# Substitutions in a nanobody against ribosomal protein uL24

The target is large ribosomal subunit protein uL24 from the Terrabacteria group.

Target sequence: MYIKKGDKVQVLSGKDRGKQGVVLRALPAENKVVVEGVSVVKKAVKPNAANQQGGIVSQEAPIDASNVNLVCPECGKVTRVGHEKDGKNKLRVCKKCGHKF

Starting nanobody, numbered sequentially rather than by an antibody scheme: QVQLAESGGGLVQPGGSLRLSCSASGGTDGINYMGWYRQAPGKQRELVASINEFGGTTTNYADSVKGRFTISRDNVEKRVYLEMNNLKPEDTAVYYCNAQVFIDDYWGQGTQVTVSS

Folding the sequences together gives this model.
């Protein structure tokens, strides 16, 4: 999985198609990502130190990493990426502008 | 399908100003990116300026135009503008409007800008 925490992505399909957000977590073992503002569900939460009243909170559920495309940090377009090795480094290559990141 | 129409090109002397306009029509819902590219004879098409609505309004400029060009957008009419000031001969090119809907790119036919004495 080439998507990393902090990447900007756009959702390809489903109820959130076209939403853009920052990857909050990458889950490589499951090939899933958690994206800010995407697949938001309501969850009943028992009282705890962070939320003393408990109740219903909203949180992002994991989504399949294949259901997002990267937003290129250089050109700002939604893009698929190529891959390139520079020695031991694996780089993602923006297919819209060629920027390596 | 999105259709893009450019206007405002022309002949101007060095130091002059032009304002390019691009209107989008057709399936304009979901446009998340609009920008201006240019292509001089014998050169590759290059980004000039772009405006992206991700997480708020973000603009990008090529280094060669920073401080001279300003991109802006009218969200109501789905129109994008490029204010070009202090024009130089090296700005001579065909300028193309570009829009992205999801991952798909759409291009206008281009408008000629010529900066010459």
């Amino acid at each position: 999985m080439y998507i990393k925490k902090g990447d900007k992505v756009q959702v390809l399909s489903g109820k959130d198609r076209g939403k853009q957000g920052v990857v909050l977590r990458a889950l490589p073992a499951e090939n899933k990502v958690v994206v800010e503002g995407v697949s938001v569900v309501k969850k009943a939460v028992k009282p705890n130190a962070a939320n003393q009243q408990g109740g219903i909170v909203s949180q992002e559920a994991p989504i399949d990493a294949s259901n997002v495309n990267l937003v290129c940090p250089e050109c700002g377009k939604v893009t698929r990426v190529g891959h390139e090795k520079d020695g031991k480094n694996k780089l993602r290559v923006c297919k819209k502008c060629g920027h390596k990141f | 399908q999105v259709q893009l129409a450019e206007s405002g090109g022309g002949l101007v002397q060095p130091g002059g100003s032009l304002r390019l306009s691009c209107s989008a029509s057709g399936g304009t819902d979901g446009i998340n990116y609009m920008g201006w590219y240019r292509q001089a004879p014998g050169k590759q098409r290059e980004l000039v300026a772009s405006i992206n609505e991700f997480g708020g309004t973000t603009t990008n400029y090529a280094d060669s135009v920073k401080g001279r060009f300003t991109i802006s957008r009218d969200n109501v009419e789905k129109r994008v503008y490029l204010e070009m000031n202090n024009l130089k001969p090296e700005d001579t090119a065909v300028y193309y409007c570009n829009a992205q809907v999801f991952i798909d790119d759409y291009w206008g036919q281009g408008t000629q800008v010529t900066v010459s004495s």

All structures and outcomes here are computed predictions that no experiment has tested.

## F54V

The binder's F54, in CDR2, rests against target K8, Q20 and G21. Does F54V undermine what the starting design does well?

No, it is predicted to keep pace. Valine touches only target Q20, so the ring's other contacts seem dispensable. The starting design remains the baseline.

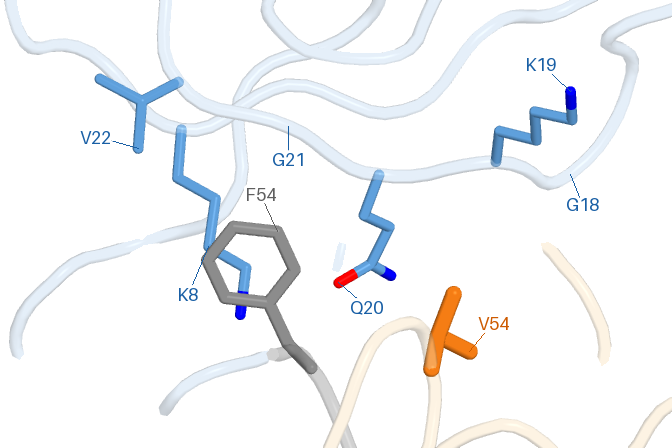
F54V beside target K8 and G18 to V22, with the old side chain gray, the new one orange and target residues blue. These views use one predicted model apiece and draw its polar contacts as dashes; the description keeps to bonds found in a majority of the models.

## G30F

G30, in CDR1, makes no lasting contact with the target. Would swapping the baseline for the G30F variant improve our hit?

Yes, the model predicts an improvement, and G30F is carried forward. The ring lies against target G18, whose lack of a side chain probably leaves backbone exposed for it to cover.

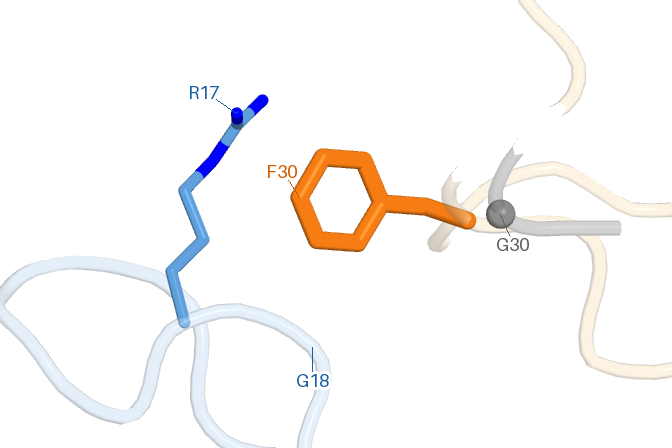
G30F beside target R17 and G18.

## F30M+N32D+I103V

F30 covers target G18, and N32 hydrogen-bonds to target Q10. In CDR3, I103 contacts target T79 and R80, and its backbone bonds to target K96. Is F30M+N32D+I103V an upgrade or a downgrade?

A large predicted downgrade. The model cannot place this variant reliably, and the three substitutions cannot be judged separately.

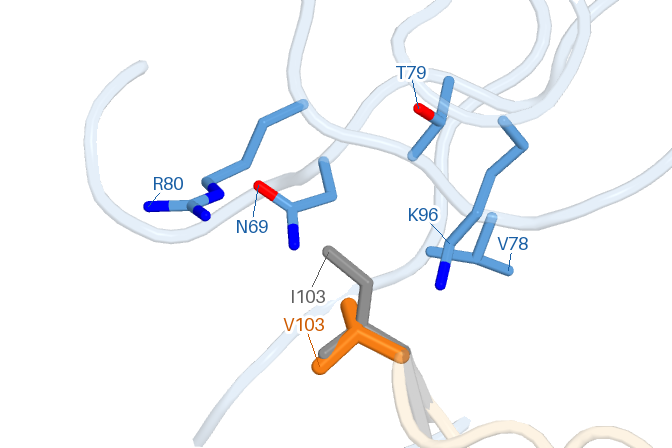
I103V beside target N69, V78, T79, R80 and K96.

## I103L

I103 sits against target T79 and R80, with its backbone bonded to target K96. Does binding get worse or better with I103L alone?

Better, the prediction says, and I103L joins the baseline. Leucine keeps those contacts and adds target N69 and V78, while binder F102 reaches target L12. Branching farther from the backbone probably lets leucine fit this patch more closely.

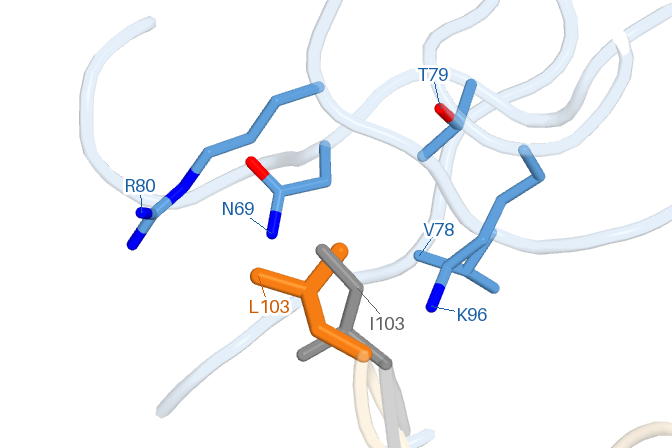
I103L beside target N69, V78, T79, R80 and K96.

## N52R

N52, in CDR2, only grazes target G76. Does N52R undermine the baseline?

Yes, predicted binding weakens. Arginine leans on target G76 but brings a positive charge close to target K8, and repulsion is the likely cost.

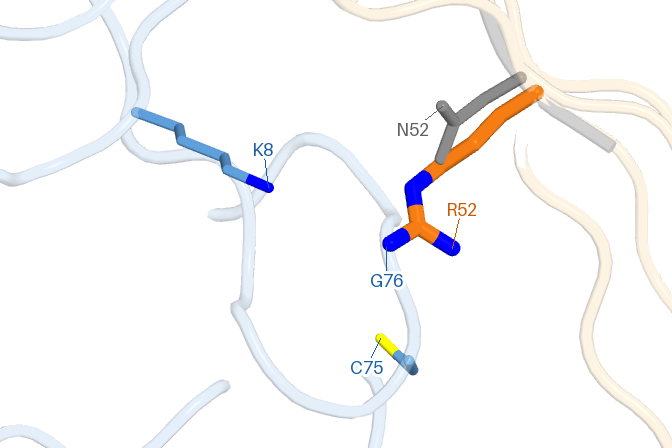
N52R beside target K8, C75 and G76.

## N32G+F54I+D105E

N32 brushes target Q10, Q20 and V78, and F54 contacts target K8 and Q20 to V22. D105, in CDR3, forms salt bridges with target K77 and K96. Would switching to N32G+F54I+D105E improve our hit?

No, it is a predicted setback. Glutamate keeps both salt bridges, but glycine has no lasting contact and isoleucine reaches only target Q20. Lost contact or a looser CDR1 could be responsible, though neither is isolated.

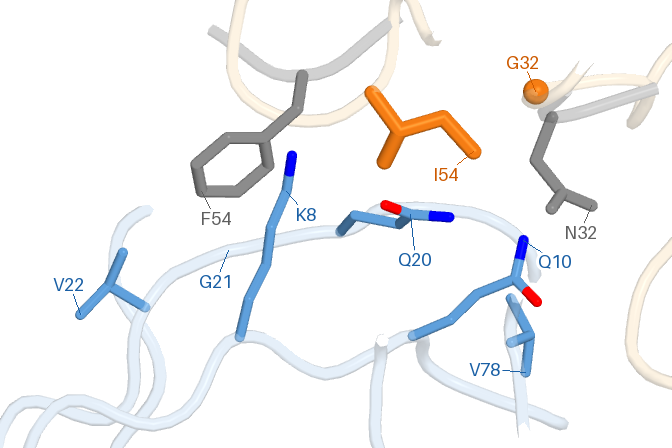
F54I and N32G beside target K8, Q10, Q20 to V22 and V78.

## Q100N

Q100, in CDR3, lies against target K77 and V78 and hydrogen-bonds to the V78 backbone. Is Q100N an upgrade or a downgrade?

A steep downgrade in the model, with no dependable placement on the target. Asparagine offers the same amide on a chain one carbon shorter, which may be too little reach in this baseline.

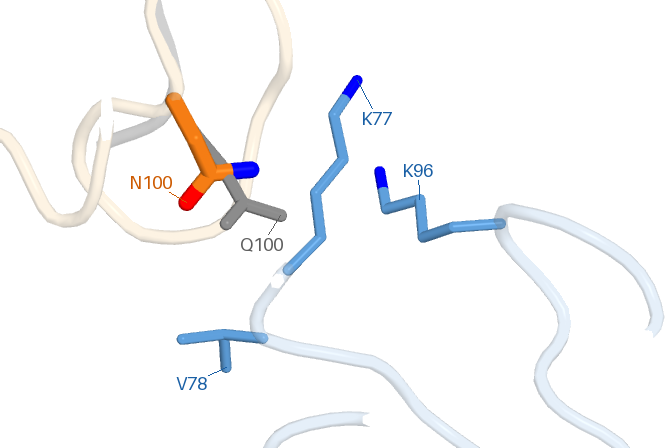
Q100N laid onto the baseline's pose, beside target K77, V78 and K96.

## L103D

L103 contacts target N69, V78, T79 and R80, and its backbone bonds to target K96. Can you tell whether binding gets worse or better with L103D?

Much worse, by prediction. Aspartate retains only target V78. Although target R80 is positive, this spot appears to suit nonpolar bulk better than an opposite charge.

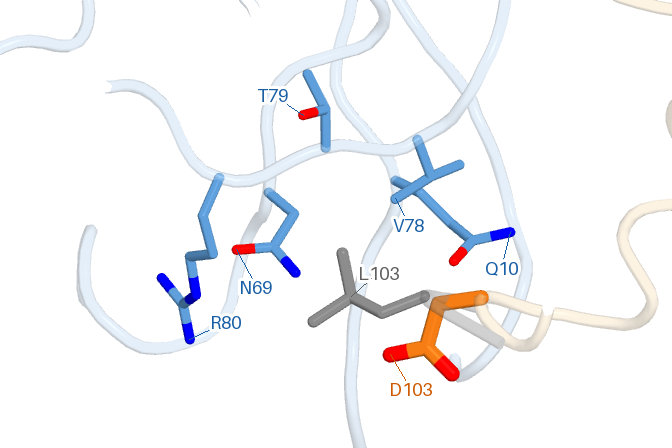
L103D beside target Q10, N69 and V78 to R80.

## L103M

L103 spans target N69 and V78 to R80. Does L103M, with its unbranched nonpolar chain, undermine that fit?

Yes, predicted binding falls sharply. Methionine keeps target N69 and V78 but loses T79, R80 and the backbone bond to K96, even as binder N32 settles against target Q20. Shape seems to matter as well as hydrophobicity.

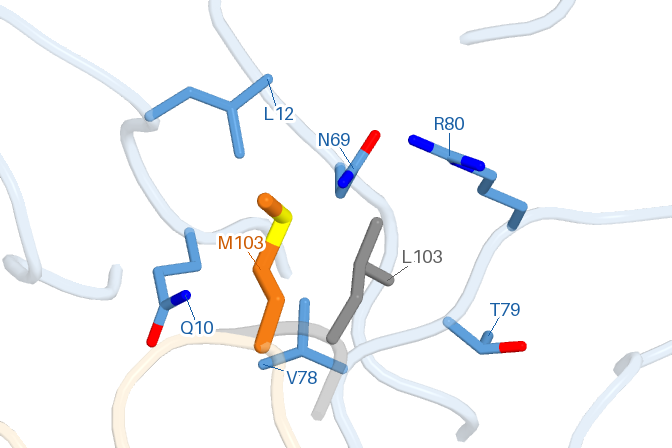
L103M beside target Q10, L12, N69 and V78 to R80.

## Y33F+F54M+D105A

Y33, in CDR1, rests on target G76 and K77, F54 contacts target K8 and Q20 to V22, and D105 pairs with target K77 and K96. Would Y33F+F54M+D105A improve our hit?

No, the model predicts a major setback and finds no convincing complex. Alanine cannot form salt bridges, a plausible cause, but the other substitutions may contribute.

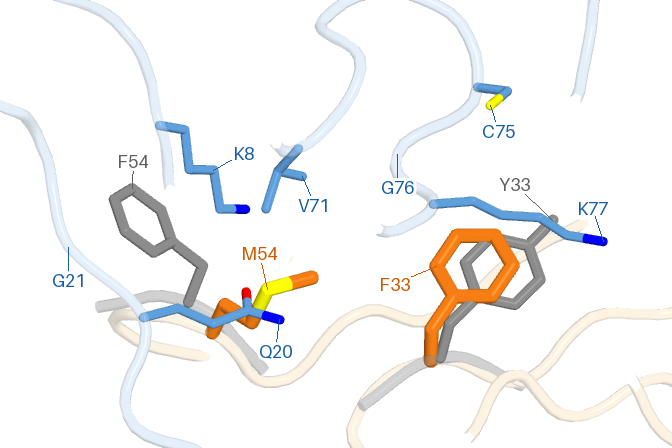
F54M and Y33F laid onto the baseline's pose, near target K8, Q20, G21, V71 and C75 to K77.

## L103H

L103 fills the patch formed by target N69 and V78 to R80. Is L103H an upgrade or a downgrade?

A large computed downgrade. Histidine touches only target V78, and the backbone bond to target K96 disappears. A flat, polar ring presumably cannot sit as leucine does.

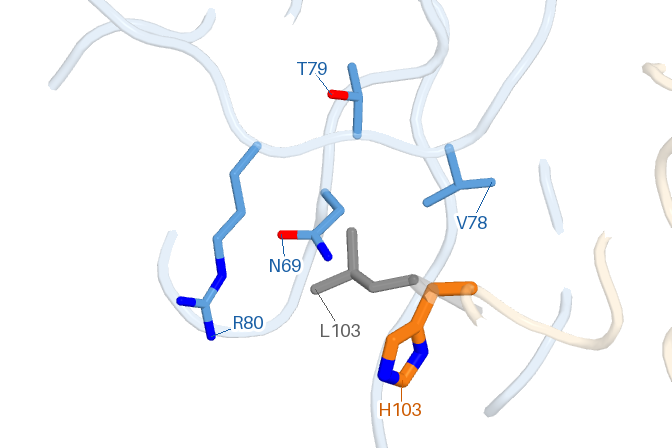
L103H beside target N69 and V78 to R80.

## F30L+Y33R+F54P

F30 covers target R17 and G18, Y33 meets target G76 and K77, and F54 contacts target K8 and Q20 to V22. Does binding get worse or better with F30L+Y33R+F54P?

Far worse, the model suggests, with no reliable binding position. Arginine might repel target K77, proline might distort CDR2, or the ring at 30 might be missed.

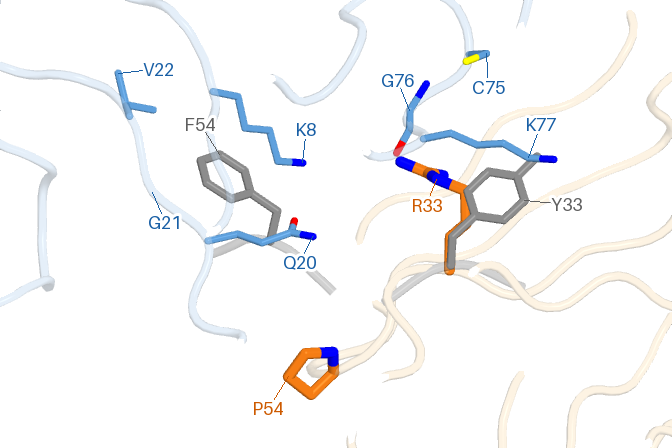
Y33R and F54P laid onto the baseline's pose, near target K8, Q20 to V22 and C75 to K77.

## F30Y+F102L+D105N

F30 and F102 both touch target R17 and G18, and F102 also reaches target Q10 and L12. D105 pairs with target K77 and K96. Does F30Y+F102L+D105N undermine the baseline?

Yes, severely in the prediction, leaving the placement uncertain. Losing the ring at 102 or the charge at 105 could explain it, and tyrosine's effect is unknown.

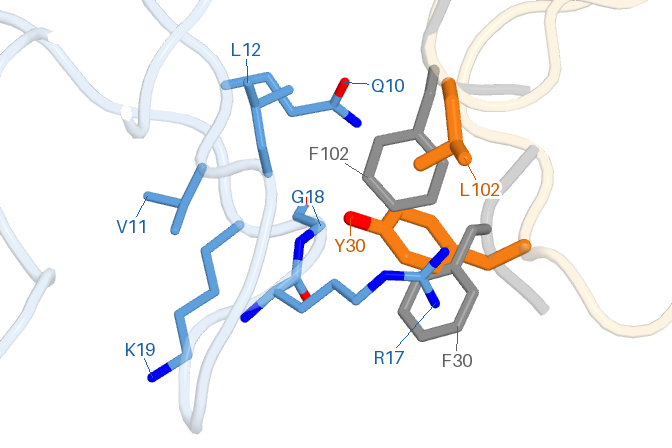
F102L and F30Y laid onto the baseline's pose, near target Q10 to L12 and R17 to K19.

## Y33L+T58K+Q100N

Y33 rests on target G76 and K77, while T58, in CDR2, has no lasting contact. Q100 touches target K77 and V78 and bonds to the V78 backbone. Would Y33L+T58K+Q100N improve our hit?

Yes, it is a predicted improvement, and all three enter the baseline. L33 keeps tyrosine's contacts, K58 hydrogen-bonds to the backbone of target P73, and N100 keeps target K77 and the V78 backbone bond. Binder N32 now touches target V78 and bonds to target Q20 and the G76 backbone, while F54 retains only Q20.

Q100N fared badly alone, so its effect depends on its companions. Perhaps a small shift of the binder accommodates the shorter amide, but no single substitution can take the credit.

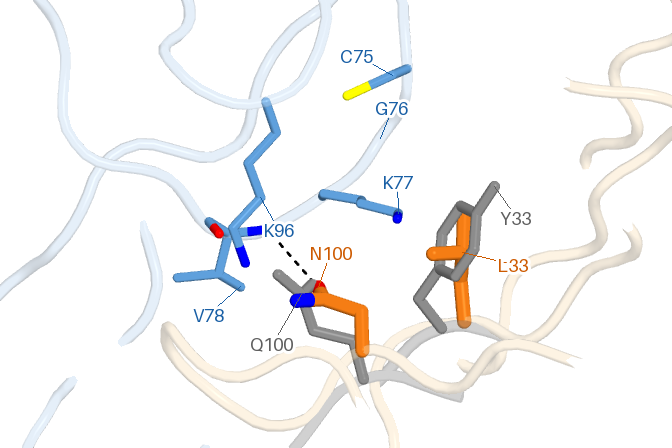
Q100N and Y33L beside target C75 to V78 and K96.

## F30L+L103K+D104N

F30 covers target R17 and G18, L103 spans target N69 and V78 to R80, and D104 just skims target K96. Is F30L+L103K+D104N an upgrade or a downgrade?

A large predicted downgrade, without a trustworthy placement. Lysine near target R80 and K96 is one suspect, though it is not tested alone.

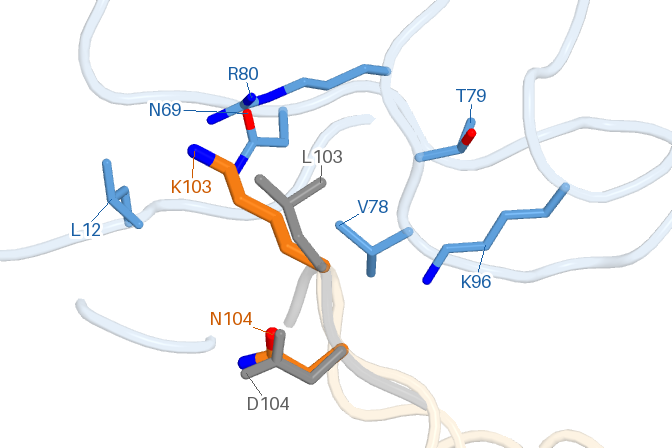
L103K and D104N laid onto the baseline's pose, near target L12, N69, V78 to R80 and K96.

## F30M+L33F+N98F

F30 meets target R17 and G18, L33 rests on target G76 and K77, and N98, in CDR3, hydrogen-bonds to target K77. Does binding get worse or better with F30M+L33F+N98F?

Much worse in the model, which settles on no clear arrangement. F98 cannot make that hydrogen bond, and two new rings may crowd target K77, but the cause is unresolved.

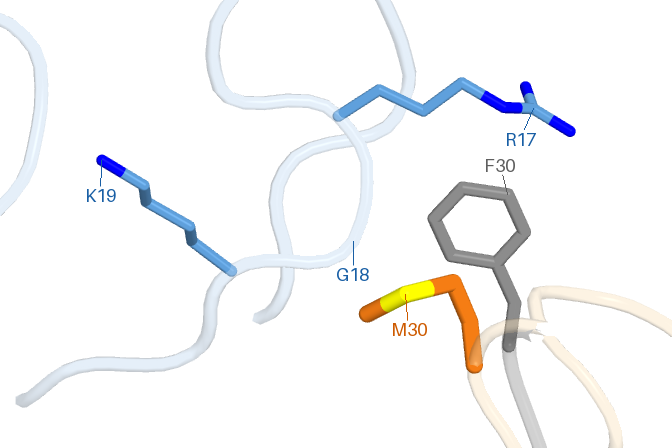
F30M laid onto the baseline's pose, beside target R17 to K19.

## L33F+N100Y+L103V

L33 touches target G76 and K77, N100 bonds to the backbone of target V78, and L103 spans target N69 and V78 to R80. Does L33F+N100Y+L103V undermine the baseline?

Yes, it is predicted to do far worse, and its placement is doubtful. Losing the amide at 100, shortening 103 or enlarging 33 could each be involved.

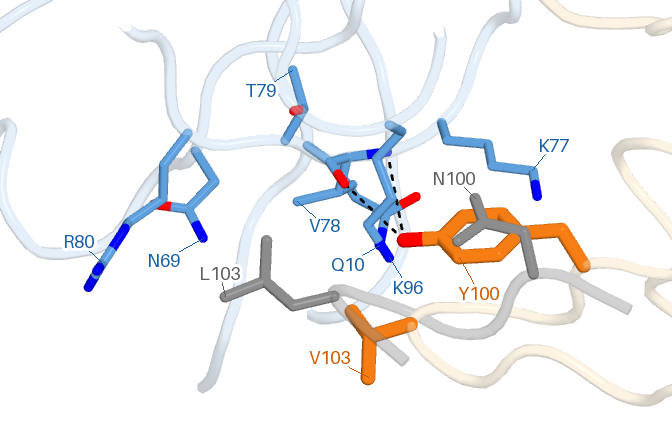
L103V and N100Y near target Q10, N69, K77 to R80 and K96.

## L103D

In the current baseline, L103 still contacts target N69 and V78 to R80, with its backbone bonded to target K96. Would L103D improve our hit in this setting?

No, it is again a large predicted setback, now with no reliable placement. The changes elsewhere apparently cannot make up for losing leucine.

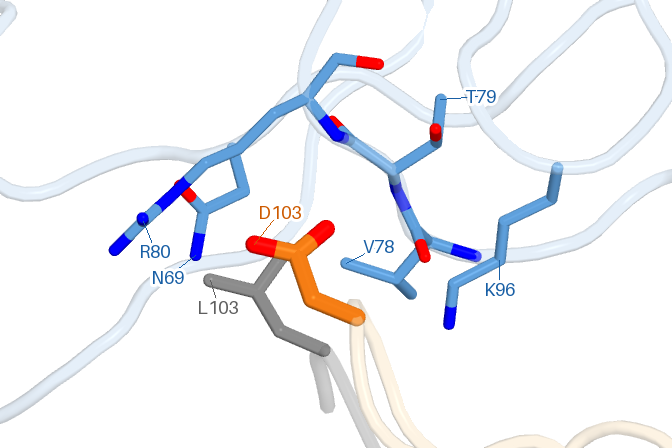
L103D laid onto the baseline's pose, beside target N69, V78 to R80 and K96.

## What this target wants from a binder

The best design carries G30F+Y33L+T58K+Q100N+I103L. It is predicted to bind far better than the starting nanobody, with a confidently modelled interface.

Final sequence: QVQLAESGGGLVQPGGSLRLSCSASGGTDFINLMGWYRQAPGKQRELVASINEFGGTKTNYADSVKGRFTISRDNVEKRVYLEMNNLKPEDTAVYYCNANVFLDDYWGQGTQVTVSS

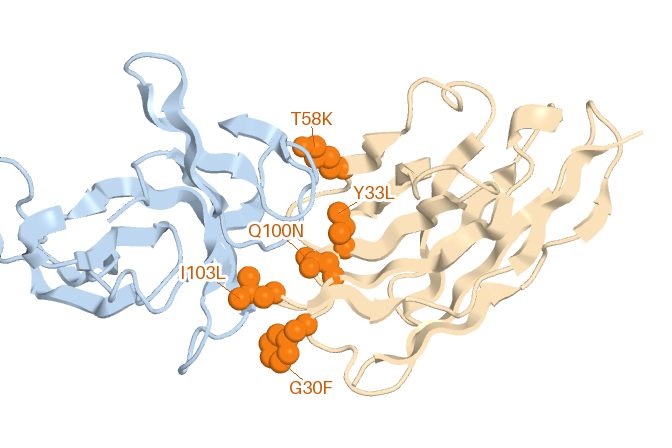
The final complex, with the target pale blue, the binder pale orange and side chains that differ from the start as orange spheres.

The predictions favor leucine at binder position 103, against target N69 and V78 to R80. They also favor phenylalanine at 30, which joins F102 over target R17 and G18.

Target K77 is a hub, hydrogen-bonded by binder Y37 and N98 and flanked by L33 and N100. D105 forms salt bridges with it and with target K96, so an acidic side chain there looks worth keeping, although it is only ever changed in combination. Binder N32, K58, N60 and N100 hydrogen-bond to the target backbone between P73 and V78, which suggests keeping polar groups at those positions. Position 54 seems less demanding and tolerates valine in the starting design.

The predictions argue against aspartate, histidine or methionine at 103, arginine at 52 near target K8, and shortening Q100 without accompanying changes.